# Mutating a minibinder against a CHRD domain-containing protein

The starting design was a helical minibinder of 93 residues, lying with its first helix against a CHRD domain-containing protein from a Solirubrobacterales bacterium.

Target sequence: MPSRTYSVKMTGKAETPTGAPNGSASAVVTLHGKTDQVCWRFKNLKGVTDPTYAHIHKGASGTSGNIVVALSTGLNFLTKGCVASSSTLIKAIEANPHSYYVNIHSKKYTGGAVRAQL

Starting binder: SLEKKIKQAASAAIVFLENAYRIKKDDKKAEKEAKKLAKELKKLLGVDEKELYKFIMKNRNIYKKQGQPLDEKNYKEFAKAFKKLVKKLRKKK

The predicted pose of the binder on its target:
Amino acid sequence: MPSRTYSVKMTGKAETPTGAPNGSASAVVTLHGKTDQVCWRFKNLKGVTDPTYAHIHKGASGTSGNIVVALSTGLNFLTKGCVASSSTLIKAIEANPHSYYVNIHSKKYTGGAVRAQL
Amino acid sequence: SLEKKIKQAASAAIVFLENAYRIKKDDKKAEKEAKKLAKELKKLLGVDEKELYKFIMKNRNIYKKQGQPLDEKNYKEFAKAFKKLVKKLRKKK
């Protein structure tokens, strides 16, 4: 099963409630169906001070949803990495990527600083 | 492989704990959902669901702090302890 990669531009305006007003970042999210991993990389973080968590959530544009993948979860914010997931979830995201979003939380914007649909 | 299944289960437990105790913070609903998760993880791991439930619930306080990053040590300690538990439970047979 080939991997699927989503390259997206995250903004504060995409968050609900609205995140960092001048916030942006580039994200590359790769779903590895063969190894059941989700990998991510963030670049060009602008206007995102003191980032805390990064996740994939299930939620349509303009809505907030539950975490489905925990990307960066430790004290030290990680701009890249890979985590284990399931083939079921990976297939669900691949079937309807626009129903899922990647985001970065910050100390100021605890509900999310920047976000993009996949 | 068993190692892959353990990593998948630990990741699912962390996602559950963050949703249930960091974001939603509804303890009654979380306890019911943790029982459901333990049953699902039993199917994946072939180990006692009551022991899985007890372990998940024992660790819930790590995830109750909303808006603050977890201590990386606690996150890694959860995953390590979860792996040890699963291996112990599979050897009891």

At one end of that helix, binder Lys4 formed a salt bridge with target Asp36. In the middle, binder Val15 rested on target Ile67, Val68 and Val69. Farther along, binder Glu18 and Arg22 hydrogen-bonded to target His55 and Tyr53, respectively. All structures and outcomes here were computed from modelled interfaces, not measured.

## 1. V15F, N19D, D71L

This mutant came out far behind the start in the prediction, and the model could not place it reliably. It replaced Val15 and also Asn19, which had hydrogen-bonded to the backbone of target Ile67. Crowding by phenylalanine or the loss of asparagine's donor group could each be responsible.

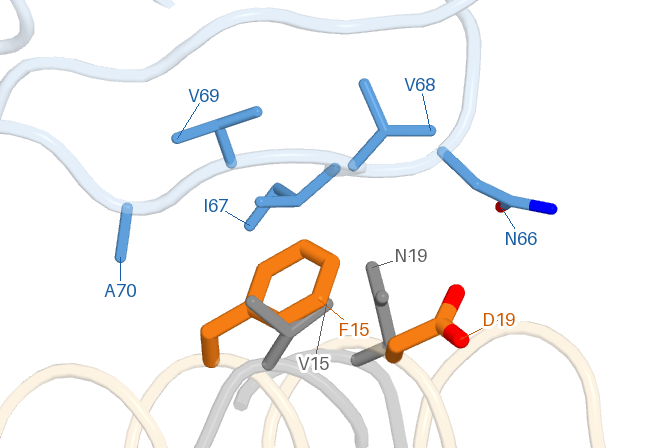
V15F and N19D near target Asn66 to Ala70, with old side chains gray, new ones orange and target residues blue. In every panel, a dashed line is a polar contact in that particular model; the description keeps to bonds found in a majority of the models.

## 2. D71G

With D71G, predicted binding was essentially unchanged, and the start remained the running best. Asp71, in a binder loop, had only grazed target Leu75, so its side chain seemed dispensable.

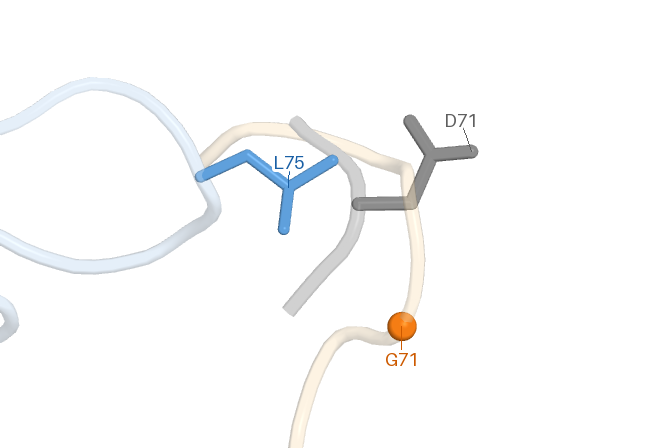
D71G beside target Leu75.

## 3. N19R, R22K, I23T

The combination was much less likely to bind, by the model, and had no dependable placement. Asn19 and Ile23 had lain against target Ile67, and Arg22 against Tyr53. More polar neighbors may have suited Ile67 poorly, but no mutation was isolated.

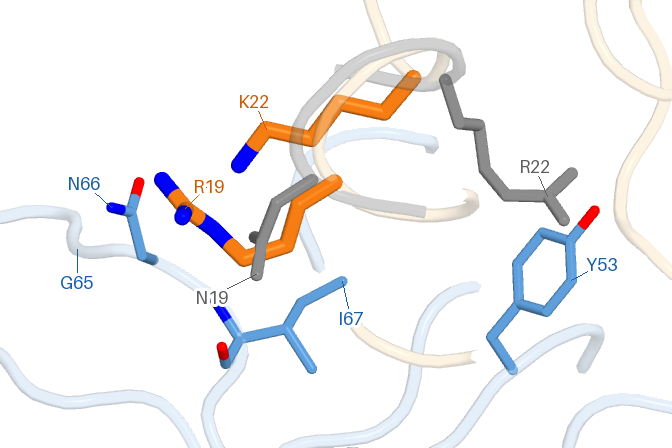
N19R and R22K overlaid on the earlier pose, near target Tyr53, Asn66 and Ile67.

## 4. K65S, P69W, Y75H

These mutations made a far poorer predicted binder, and the pose shifted. Loop residue Pro69 had rested on target Thr52, whereas tryptophan only brushed Tyr53. Replacing a rigid proline may have reshaped the loop, outweighing His75's closer contact with target Thr73.

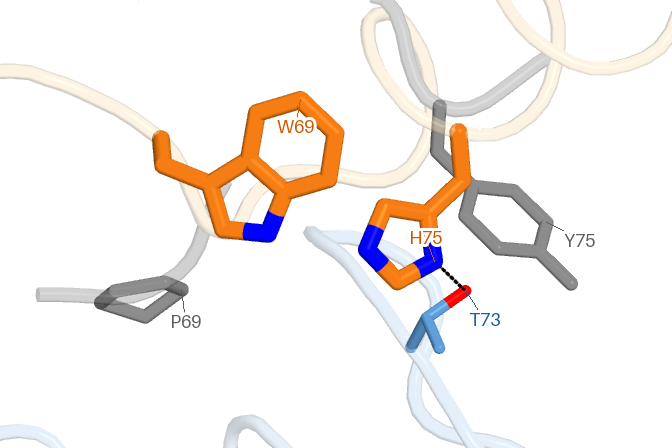
P69W and Y75H near target Thr73, with the old binder overlaid on the new pose.

## 5. Q8E, R22Y, K65H

The modelled interaction got weaker, again with a shifted pose. Gln8 had hydrogen-bonded to target Asp36 and the Ser85 backbone. Glutamate lost both bonds, plausibly because it cannot donate them and repels aspartate. Tyr22 lay against target Tyr53 and His105 but lacked arginine's hydrogen bond.

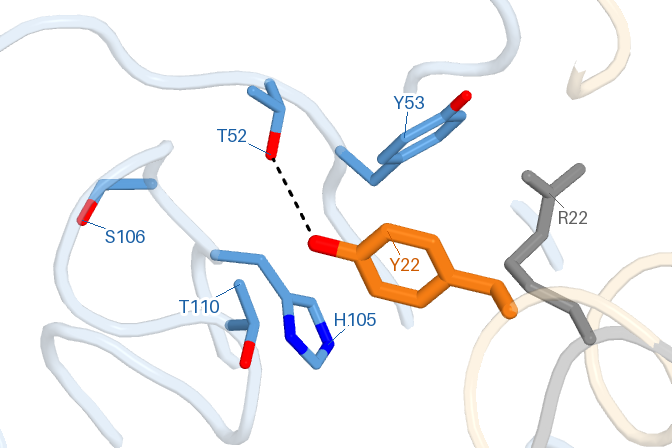
R22Y near target Tyr53 and His105.

## 6. S11N, N74Q, F82L

This mutant came out behind in the prediction. On helix 1, Asn11 traded serine's hydrogen bond to the target's Ala84 backbone for one to Ala70. Positions 74 and 82 stayed off the interface, and the contacts offered no clear explanation.

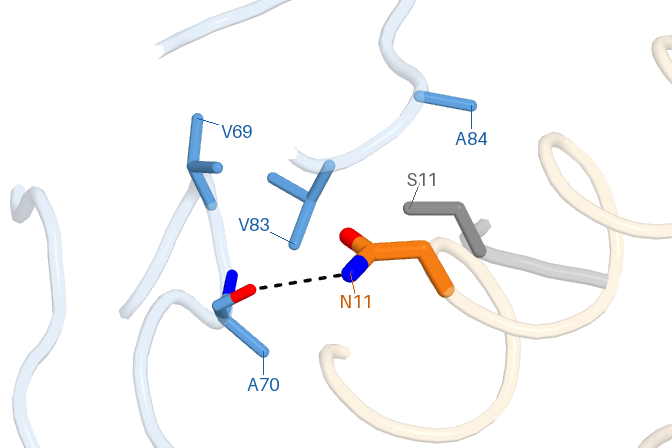
S11N among target Val69, Ala70, Val83 and Ala84.

## 7. R22F

R22F gave a better predicted binder and became the running best. Arginine's hydrogen bond to target Tyr53 disappeared, but phenylalanine nestled among Tyr53, His55, Ile67 and His105. A flat, nonpolar ring probably suited this largely aromatic patch better than a flexible, charged chain. As the only mutation, it earned the credit.

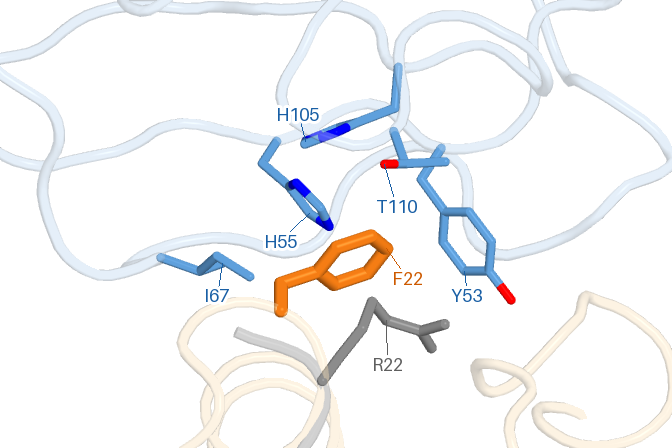
R22F among target Tyr53, His55, Ile67 and His105, with the old binder overlaid on the new pose.

## 8. S11Q, K25Y, N59Y

Predicted binding was stronger, and these mutations joined Phe22 in the running best. Gln11 gave up serine's hydrogen bond to target Ala84 but lay across both Val83 and Ala84. Its longer reach may have helped, though the tyrosines, neither of which held onto the target, could have contributed indirectly.

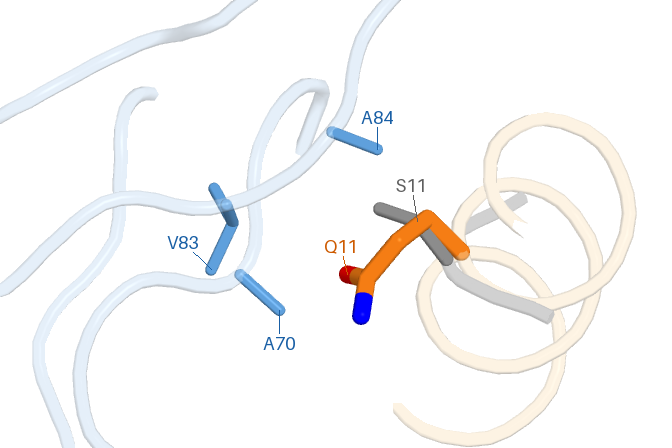
S11Q beside target Ala70, Val83 and Ala84.

## 9. I14W

I14W fell far behind the running best in the prediction. Ile14 had merely skimmed target Ala70, and tryptophan did no more with Thr73. Meanwhile, the binder's Phe22 lost target His105, its Ile23 lost Asn66 and its Tyr75 lost Thr73. The bulky ring apparently disturbed the seating of helix 1.

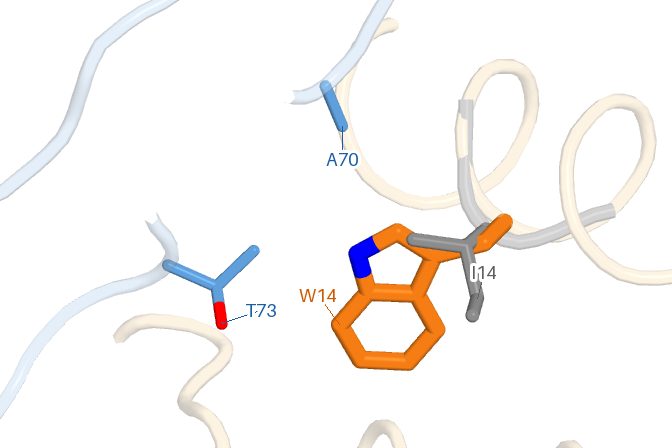
I14W near target Ala70 and Thr73.

## 10. F22Y, P69G, E72K

The modelled interaction got much weaker. Tyr22 left target Tyr53 and His55, reaching His57 and hydrogen-bonding to the Gly111 backbone, so its hydroxyl may have drawn the ring aside. Gly69 also loosened proline's contact with Tyr53, and Lys72 lost glutamate's hydrogen bond to target Asn76, leaving the cause uncertain.

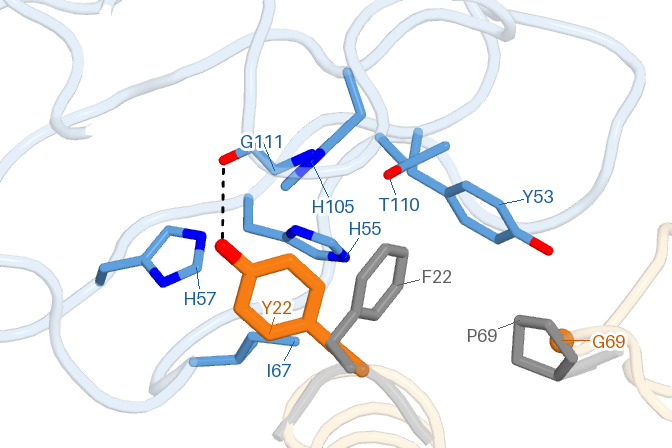
F22Y and P69G near target Tyr53, His55, His57, His105 and Gly111.

## 11. Q11D, I14A, E18R

By the model, this mutant was far less likely to bind, and no trustworthy pose emerged. Gln11 had covered target Val83 and Ala84, while Glu18 had touched Tyr53 and hydrogen-bonded to His55. A charge beside that nonpolar pair, or the charge reversal beside His55, might explain the result.

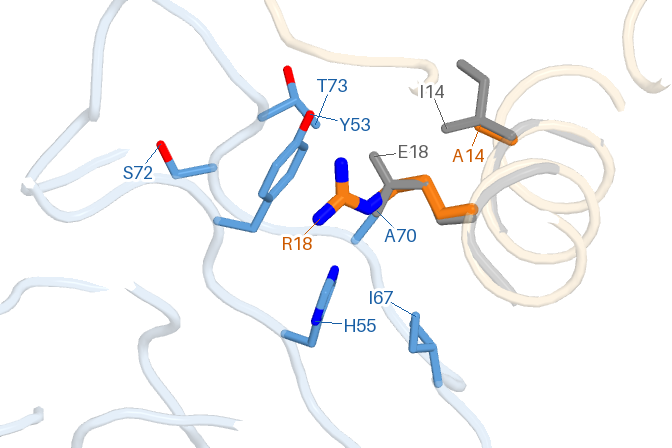
E18R and I14A overlaid on the earlier pose, near target Tyr53, His55 and Ala70.

## 12. F22L

F22L alone made a much poorer predicted binder. Leucine kept target Ile67 but lost Tyr53, His55 and His105. Hydrophobicity alone thus seemed insufficient, and spanning the patch probably required phenylalanine's broad ring.

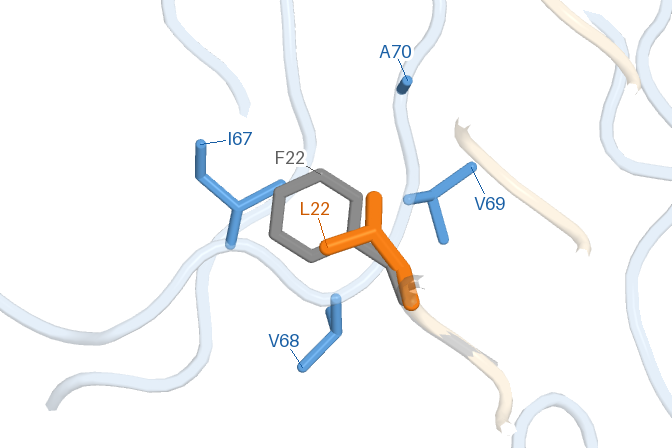
F22L near target Ile67 to Ala70, with the old binder overlaid on the new pose.

## 13. K4Y, Y25L, E72H

Predicted binding was weaker. Tyr4 replaced the salt bridge to target Asp36 with hydrogen bonds to the Thr35 and Asp36 backbone. His72 engaged target Ser72, Thr73, Asn76 and Leu78 extensively, but binder Phe22 lost His105. The new contacts apparently did not repay the lost ones.

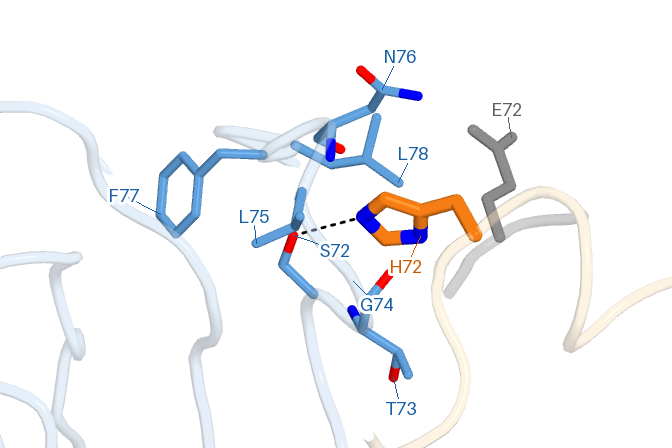
E72H beside the target stretch from Ser72 to Leu78.

## 14. Q8T, Q11E, Y75S

This mutant came out far behind in the prediction and adopted a different pose. Gln8 and Gln11 had lain along target Val83 to Ser86. Instead, Thr8 hovered by target Asn76 and Glu11 bonded to Thr73, which Ser75 no longer reached. The glutamines may have helped hold helix 1 in register.

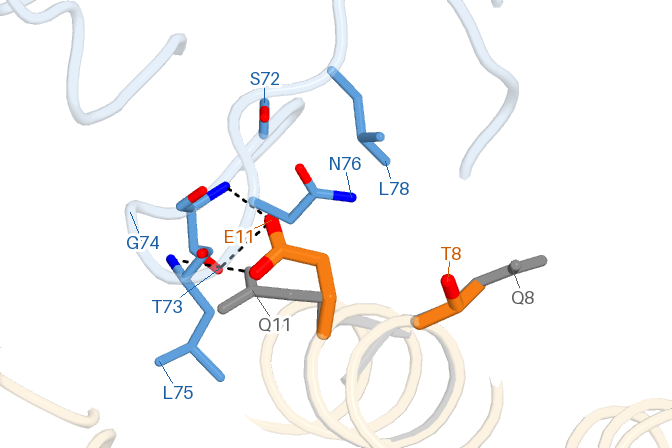
Q11E and Q8T near target Thr73 and Asn76, with the old binder overlaid on the new pose.

## 15. A13I, L70F, E72R

The modelled interaction got stronger, making this the running best. Where loop residue Leu70 had made only glancing contacts, Phe70 hydrogen-bonded through its backbone to target Tyr53, perhaps reflecting a better-seated loop. On helix 4, Arg72 leaned on target Asn76 in place of glutamate's hydrogen bond. Ile13 stayed off the interface, and the individual contributions remained unresolved.

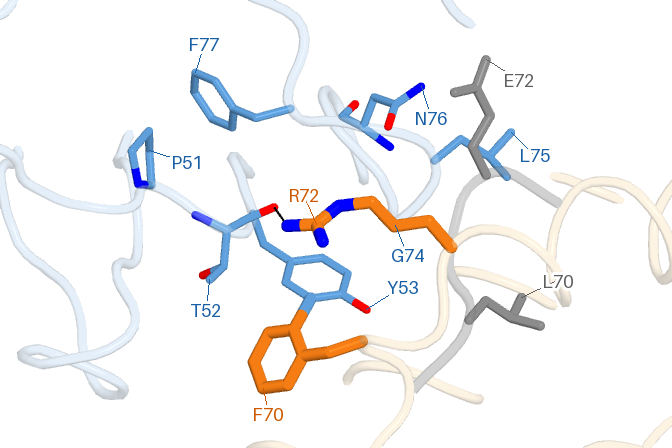
E72R and L70F near target Tyr53 and Asn76.

## 16. K4D, F22Y, F70M

These mutations gave a poorer predicted binder. Asp4 lost the salt bridge and carried the same charge as target Asp36. Tyr22 again strayed toward target Gly111, leaving Tyr53, His55 and Ile67, while Met70 lacked the backbone bond to Tyr53. Any of these losses could have mattered.

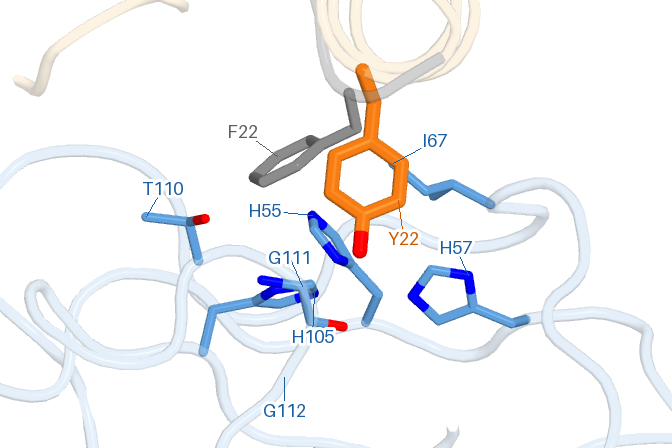
F22Y near target His55, Ile67, His105 and Gly111.

## 17. E31K, D71G, Y75L

The prediction was about level with the running best, which was retained. Position 31 on helix 2 remained off the interface, and position 71 stayed marginal. Leu75 gave up tyrosine's contact with target Thr73, suggesting that this contact was not essential.

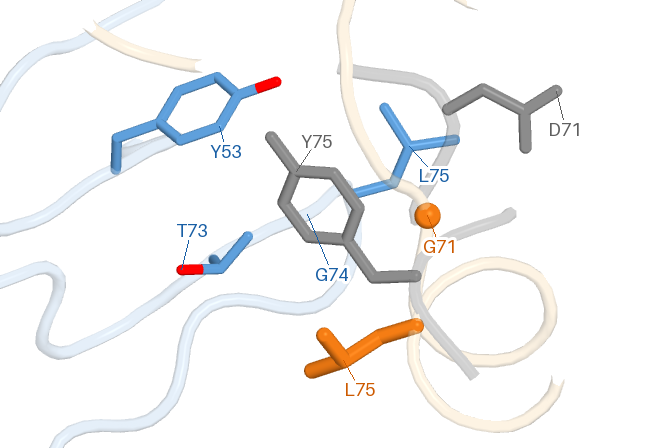
Y75L and D71G near target Thr73, Gly74 and Leu75.

## What this target wants

The best design overall was mutant 15, carrying S11Q, A13I, R22F, K25Y, N59Y, L70F and E72R. Its predicted binding was far stronger than the start's, with a confidently modelled interface.

Final binder: SLEKKIKQAAQAIIVFLENAYFIKYDDKKAEKEAKKLAKELKKLLGVDEKELYKFIMKYRNIYKKQGQPFDRKNYKEFAKAFKKLVKKLRKKK

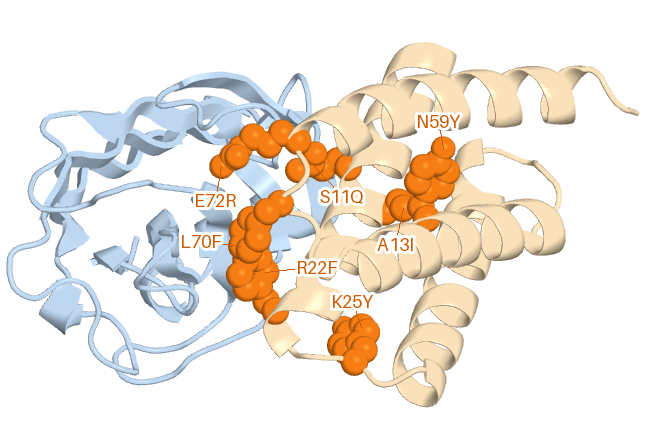
The final complex, with the target pale blue, the binder pale orange and side chains differing from the start as orange spheres.

The predictions favored an interface carried by helix 1. The clearest preference was phenylalanine at binder position 22, spanning target Tyr53, His55, Ile67 and His105. Leucine there was much poorer, and tyrosine appeared only in mutants that fell behind.

Evidence for the other contacts came from combined mutations. It favored a positive Lys4 opposite target Asp36, neutral glutamines at 8 and 11 along Val83 to Ser85, and a compact Val15 on Ile67 to Val69. It also favored Glu18 bonding to target His55 and Asn19 to the Ile67 backbone. Beyond the helix, the preferred arrangement had Pro69 retained, Phe70 beside target Tyr53 and Arg72 against Asn76, while position 71 tolerated glycine.

The predictions argued against tryptophan at 14 and, less directly, against acidic residues at 4, 8, 11 or 19. They also discouraged gaining peripheral contacts at the cost of those along helix 1.